Scientist: The target is a UBP-type domain-containing protein, with the sequence MTGSGCTHLDQTRDVAPSGDGCVECLEAGGRWVHLRVCMTCGHVGCCDSSPGKHATAHFRAQDHPLVQSYEPGEDWWWCYLDEAVLKVAGKPTLTYR

The starting minibinder is QIKSIEDLFKIMKELMKELGESTSDPQIDFLYSNADLLLEEGESYLKDGTYKNSKKMKKIFDVFKELFEEYGEEFINILIKNFGLQ

Here is the predicted structure of the unmutated complex.
Amino acid sequence: MTGSGCTHLDQTRDVAPSGDGCVECLEAGGRWVHLRVCMTCGHVGCCDSSPGKHATAHFRAQDHPLVQSYEPGEDWWWCYLDEAVLKVAGKPTLTYR
Amino acid sequence: QIKSIEDLFKIMKELMKELGESTSDPQIDFLYSNADLLLEEGESYLKDGTYKNSKKMKKIFDVFKELFEEYGEEFINILIKNFGLQ
Repeated sequence: MTGSGCTHLDQTRDVAPSGDGCVECLEAGGRWVHLRVCMTCGHVGCCDSSPGKHATAHFRAQDHPLVQSYEPGEDWWWCYLDEAVLKVAGKPTLTYR
Repeated sequence: QIKSIEDLFKIMKELMKELGESTSDPQIDFLYSNADLLLEEGESYLKDGTYKNSKKMKKIFDVFKELFEEYGEEFINILIKNFGLQ
């Protein structure tokens, strides 16, 4: 597993997560399996195992390439452009709990 | 019963679905994003012995290898549960 070499980390910010659930699922009454948080703007969206796939839709709409897992106990990031998982030192681990 | 390469890849997608519901691993998200490509490339390989996008296919196979190394017992249990394998 490769976690370094992503050139998109300069797009990350100190984000405030949008909430405790997927924004789009909460608006539509849908359900999610797991959550991701956008590290550019704080959008919380559902994973690709979920019917809505809203974290990926957010990437496609906003061109924000980096998410962190929003699940408790998980600290990995995902880069949609490099299609690679990262561990990013010095950033807080975000979760809905 | 597996009757074609398409059946095999449909089984692989079901394994990814079950594993993705039990674990939060971005490698499963990567595989979901590339599931249609995997099916198309499998058909190309059966017909012509080649992959059209061999760089992406190598990455897909590397991800499956890593998932099997990390979740091998879970893979086996899913196969037994859903497909009657021992």

Colleague: Every structure and binding outcome here is a prediction, with no measurement behind it.

Scientist: Would S to R at position 24, D to N at 29, F to H at 30 and S to H at 33 make the binder better?

Colleague: Probably not; it looks far worse, with no reliable pose. In the starting binder, loop residue S24 hydrogen-bonds to the target's R36 and E74. On helix 2, D29 forms a salt bridge with target R36, F30 rests against target W78 and E83, and S33 hydrogen-bonds to target D48. Any of those could be missed.

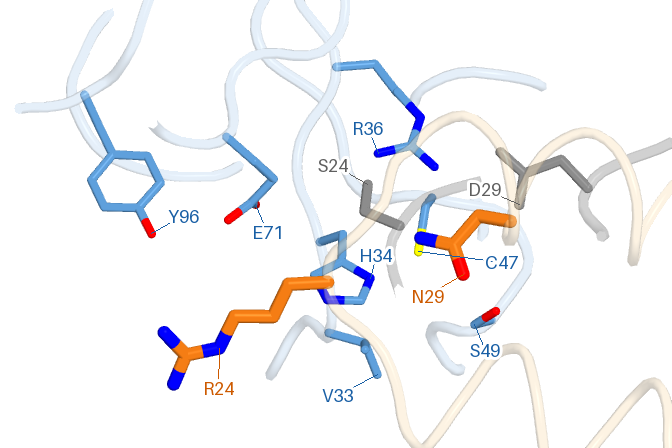
S to R at 24 and D to N at 29, overlaid on the earlier pose near H34 and R36, with old side chains gray, new ones orange and target residues blue. In every panel, a dashed line is a polar contact in that particular model; the text follows the consensus of the predictions, so the two can differ.

Scientist: Is E to Y at position 21, S to K at 24, D to M at 29 and F to L at 30 a gain or a loss?

Colleague: Seemingly a large loss, again without a dependable pose. E21, on helix 1, only grazes the target. The likelier problems are methionine lacking the charge that pairs with target R36, and lysine bringing positive charge near that arginine.

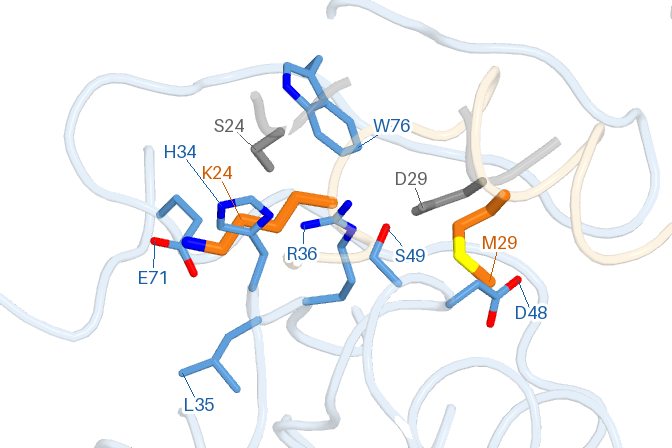
S to K at 24 and D to M at 29, overlaid on the earlier pose near target R36 and D48.

Scientist: What follows from Q to K at position 27 and Y to L at 32?

Colleague: Nothing, by prediction. Both are on helix 2. K27 brushes the target's V85, where glutamine had no steady contact. L32 lies against target D48 and S49 just as tyrosine did, suggesting the ring is dispensable. The starting design stays.

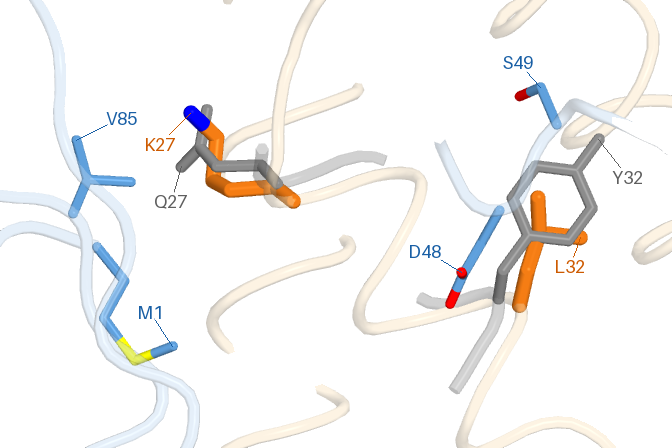
Y to L at 32 and Q to K at 27, with target D48, S49 and V85.

Scientist: Would S to G at position 24, P to G at 26, S to E at 33 and E to Y at 66 help?

Colleague: Probably not; it looks worse, and its placement is uncertain. The binder's P26 nestles against the target's W76, W78 and V85. Glycines remove that ring and the hydroxyl at 24, and may loosen the backbone. Glutamate at 33 could also repel target D48. E66 has no steady contact.

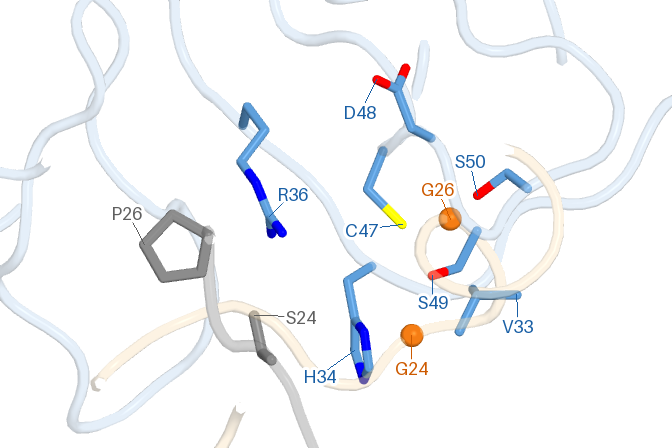
S to G at 24 and P to G at 26, overlaid on the earlier pose near target H34 and R36.

Scientist: Gain or loss for G to Y at position 20, S to E at 24, D to K at 29 and K to H at 59?

Colleague: Seemingly a heavy loss, with no trustworthy pose. The backbone of binder G20 hydrogen-bonds to the target's H34, a close approach that may leave little room for tyrosine. Lysine at 29 reverses the charge facing target R36, and K59, on helix 3, had hydrogen-bonded to the backbone of target D82 and E83.

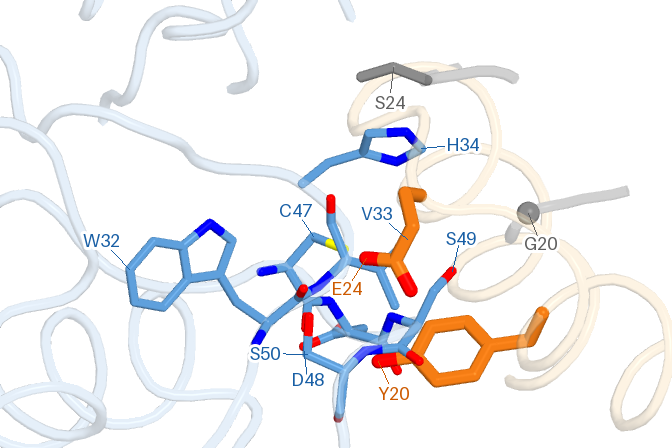
S to E at 24 and G to Y at 20, overlaid on the earlier pose near target V33 and H34.

Scientist: Give me a word for D to V at position 25, D to Y at 29, K to H at 56 and E to V at 66.

Colleague: Decline, predicted to be steep, with no settled pose. Binder D25 and E66 make little or no contact. But D29 pairs with target R36, and K56, on helix 3, with target E83, and neither tyrosine nor a mostly neutral histidine is likely to replace those salt bridges.

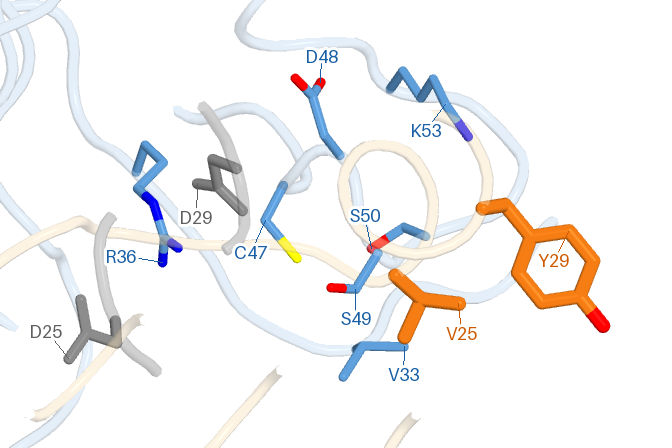
D to Y at 29 and D to V at 25, overlaid on the earlier pose near target R36 and D48.

Scientist: Would T to V at position 23 and K to N at 59 improve the binder?

Colleague: Probably, yes, and this becomes the best design so far. In the loop, V23 skims the target's H34 as threonine did. N59 gives up lysine's backbone hydrogen bonds and only grazes target E83, while binder D29 gains a hydrogen bond to the backbone of target D48. The binder may seat differently, but neither mutation can be credited alone.

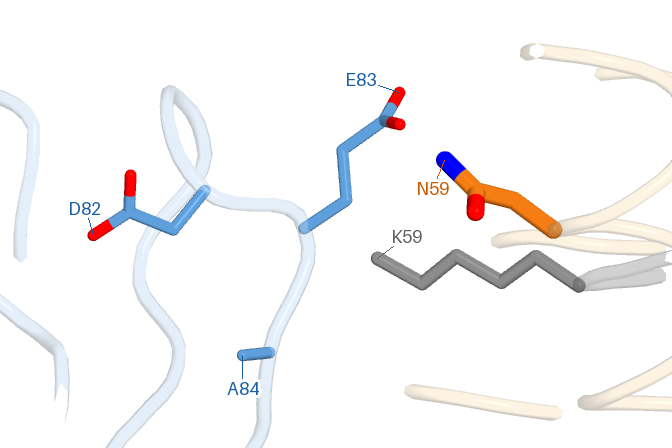
K to N at 59, with target D82, E83 and A84.

Scientist: Do we gain or lose with G to D at position 20, Q to E at 27, D to Q at 29 and F to V at 30?

Colleague: We seem to lose badly, and no clear pose emerges. In the best design so far, D29 engages the target's R36, C47, D48 and S49, while Q27 leans on target V85. Glutamine at 29 is longer and uncharged, and valine at 30 probably covers less of target W78.

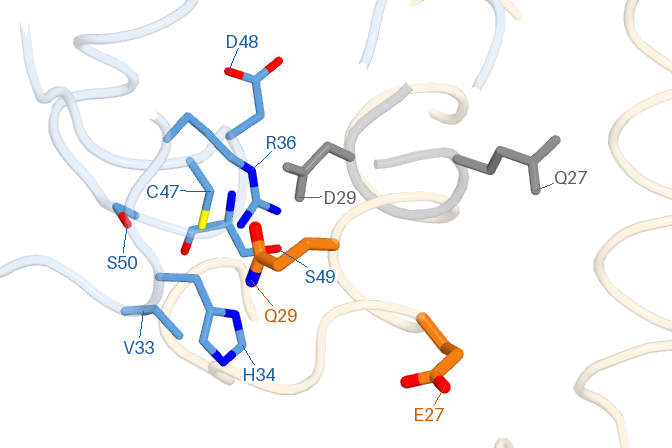
D to Q at 29 and Q to E at 27, overlaid on the earlier pose near target R36, D48 and S49.

Scientist: A verdict on E to I at position 21, V to A at 23, S to D at 33 and K to Y at 56?

Colleague: Decline, a large one in the prediction, which cannot place the binder reliably. E21 and V23 touch the target only lightly. More plausibly, aspartate at 33 repels the target's D48, where serine made a hydrogen bond, and tyrosine at 56 forfeits the salt bridge to target E83.

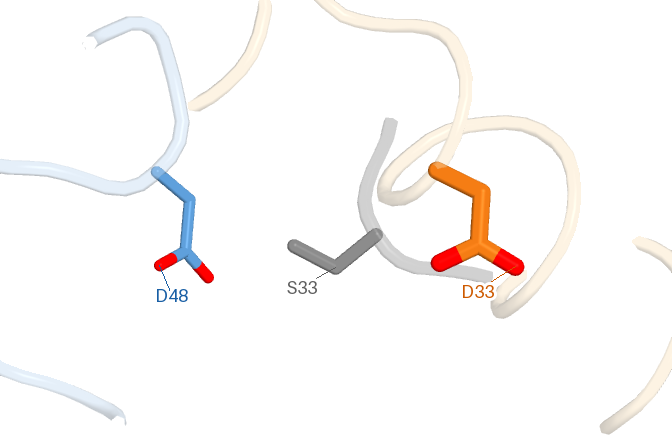
S to D at 33, with target D48.

Scientist: Would G to D at position 20, Q to L at 27, D to E at 29 and I to L at 60 be better?

Colleague: Probably not; it looks far worse, with the pose unresolved. Glutamate keeps the charge at 29, so its extra length may not fit between the target's R36 and D48. Yet aspartate crowding target H34 from position 20 could equally be responsible. Binder I60 has no lasting target contact.

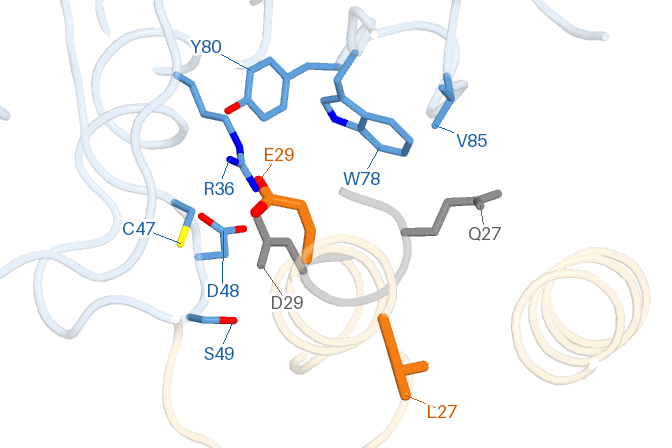
D to E at 29 and Q to L at 27, overlaid on the earlier pose near target R36, D48 and V85.

Scientist: Is L to I at position 38 with V to I at 63 a gain or a loss?

Colleague: Seemingly a large loss, with no convincing pose. Neither L38 on helix 2 nor V63 on helix 3 steadily touches the target, so contacts don't explain it.

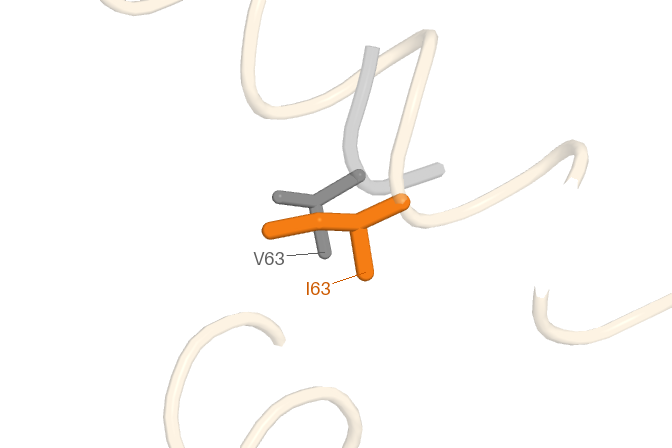
V to I at 63, with no target residue close enough to draw.

Scientist: What about Q to K at position 27, Y to L at 32, V to I at 63 and I to K at 76?

Colleague: Improvement, predicted to be large, so all four carry forward. K27 brushes the target's W78 and V85, L32 keeps tyrosine's contact with target D48, I63 just reaches target E83, and K76 stays off the interface. Binder K17 gains a backbone hydrogen bond to target S49, while P26 leaves target V85. The mutations at 27 and 32 were neutral earlier and I63 was part of a loss, so context seems to matter.

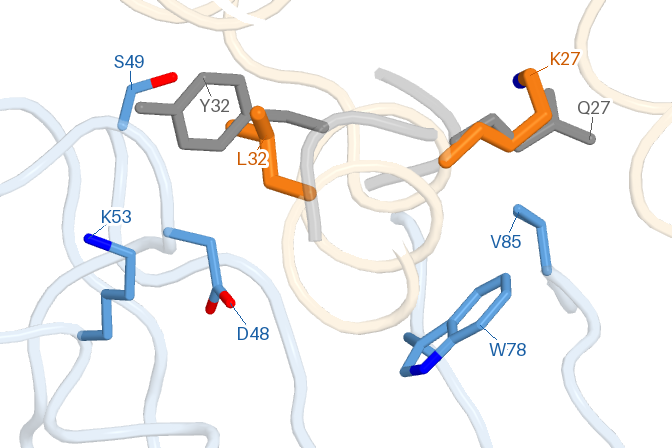
Y to L at 32 and Q to K at 27, with target D48, W78 and V85.

Scientist: Would F to Y at position 9, D to N at 36, N to K at 59 and E to L at 74 help?

Colleague: Probably not; it looks unchanged, and none is kept. Only position 59 touches the target: asparagine now hydrogen-bonds to E83, and lysine bonds to that residue's backbone instead. Binder S33 regains its bond to target D48 while K17 loses its bond to target S49, perhaps an even trade.

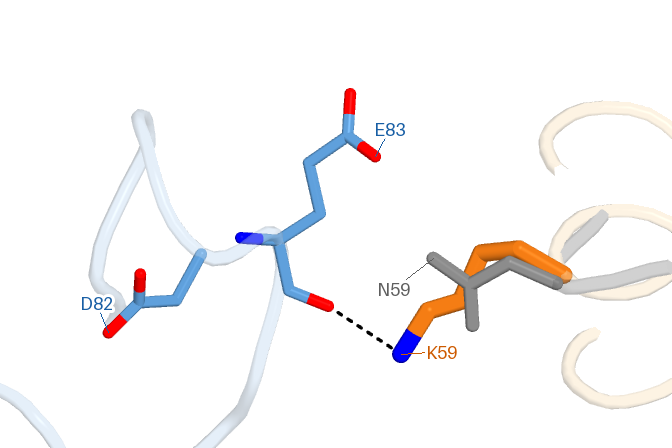
N to K at 59, with target D82 and E83.

Scientist: Gain or loss for L to A at position 15, S to Y at 33, L to I at 38 and D to K at 62?

Colleague: Seemingly a gain, giving a new best design so far. S33 made a backbone hydrogen bond to the target's R60, whereas Y33 lies against T56 and R60 on that target helix. An aromatic ring suits an arginine's flat face, and binder K17 also settles against target S49. The other mutations make no steady contact, so tyrosine is the natural explanation, though it isn't isolated.

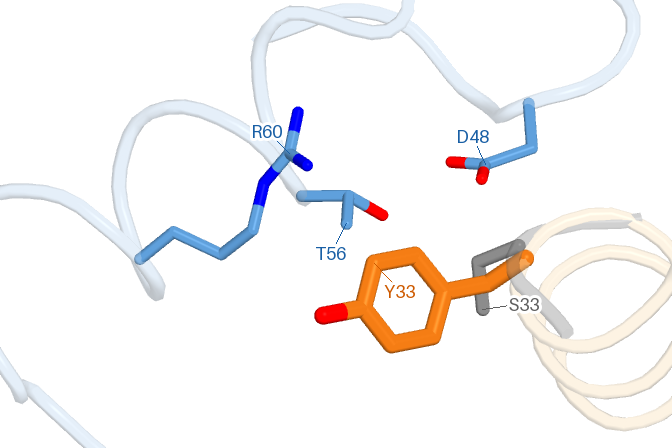
S to Y at 33, with target D48, T56 and R60.

Scientist: A verdict on K to I at position 56 and N to D at 59?

Colleague: Decline, and a sharp one as modelled, without a credible pose. Both residues hold the target's E83, K56 by a salt bridge and N59 by a hydrogen bond. Isoleucine can do neither, and aspartate probably sets like charges together.

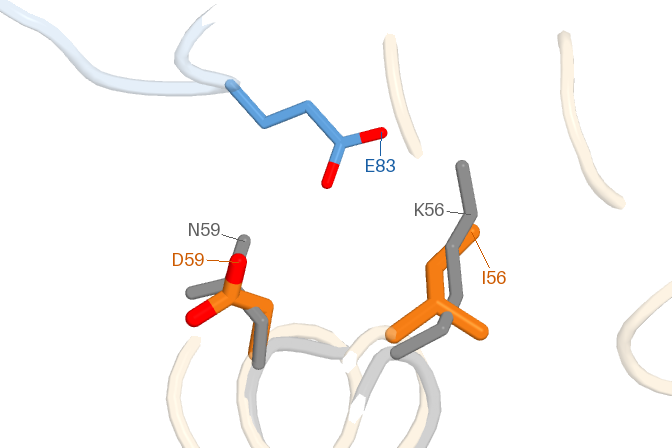
N to D at 59 and K to I at 56, overlaid on the earlier pose beside target E83.

Scientist: Would F to Y at position 9, A to L at 15, I to L at 38 and N to K at 59 be better?

Colleague: Probably not; it looks far worse. K59 again bonds to the backbone of target E83, and the others stay clear of the target. Binder P26 regains target V85, but K17 loses target S49 and D29 slips off target C47. Since the mutations at 9 and 59 appeared in a neutral step, the reversals at 15 and 38 may matter, perhaps through the binder's own packing.

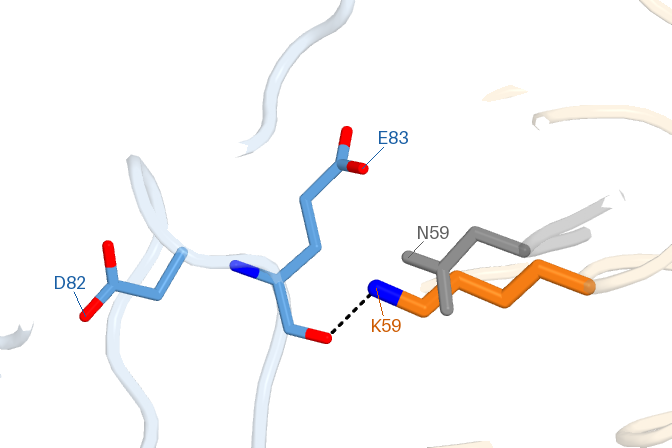
N to K at 59, beside target D82 and E83.

Scientist: Is S to L at position 24 with N to K at 59 a gain or a loss?

Colleague: Seemingly a severe loss, with no firm pose. Leucine cannot make serine's hydrogen bonds to the target's R36 and E74. Lysine at 59 has been compatible with a good pose, so I suspect position 24 more.

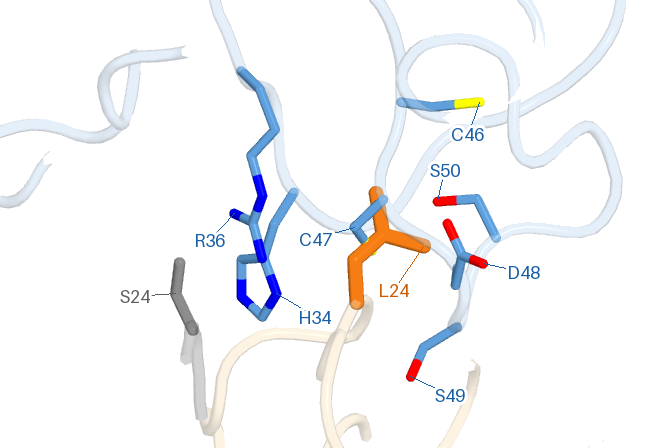
S to L at 24, overlaid on the earlier pose near target H34 and R36.

Scientist: What of G to T at position 20, S to N at 24, Y to A at 33 and I to K at 63?

Colleague: Decline, predicted to be large despite new contacts. N24 keeps serine's hydrogen bonds and adds one to target S69. K63 reaches target W78 and the backbone of target E83. However, T20 bonds to target S49 in place of H34, A33 abandons target T56 and R60, and binder K17 and E21 lose target S49 and V33. Those losses apparently outweigh the additions.

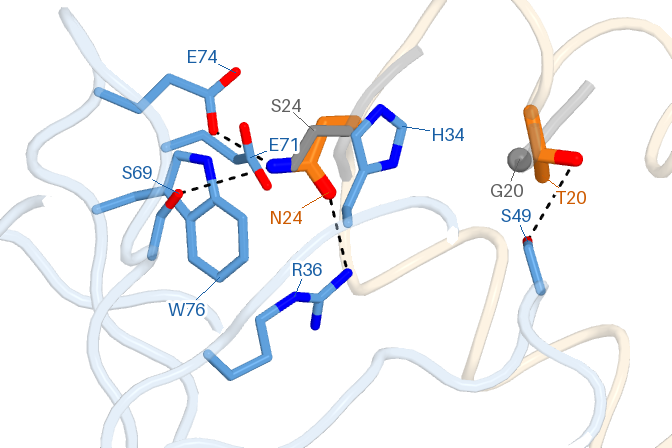
S to N at 24 and G to T at 20, with target H34, R36, S49, S69 and E74.

Scientist: Which design comes out best overall?

Colleague: The one from the step that introduced Y33. It has a confidently modelled interface and is predicted to bind far better than the start. Its sequence is QIKSIEDLFKIMKEAMKELGESVSDPKIDFLLYNADLILEEGESYLKDGTYKNSKKMKNIFKIFKELFEEYGEEFKNILIKNFGLQ

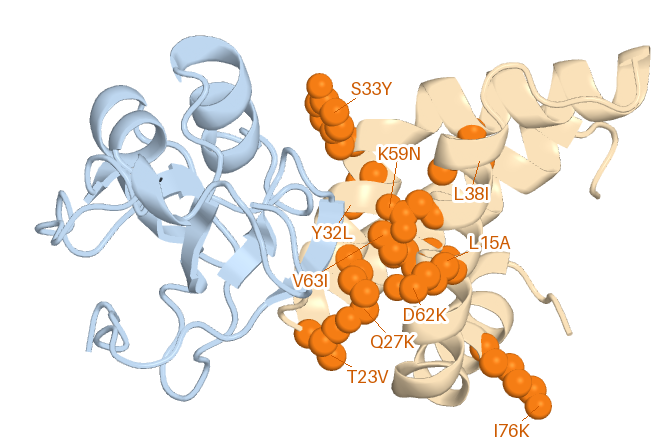
The final complex, with the target pale blue, the binder pale orange and side chains that differ from the start as orange spheres.

Scientist: What does this target want from a binder?

Colleague: The predictions favor a short acid, D29, and a small polar residue, S24, at the target's R36, with binder G20 close to target H34. They favor the rings of binder P26 and F30 against target W78, and an aromatic Y33 against target T56 and R60. Target E83 suits a positive side chain at binder position 56 and a hydrogen-bond donor at 59, while position 32 accepts leucine or tyrosine.

They disfavor replacing G20, S24 or D29, removing the charge at 56, and putting acids at 33 or 59, near the target's own acids. Mutations always came in groups, so each preference is an inference, and even conservative changes away from the interface deserve caution.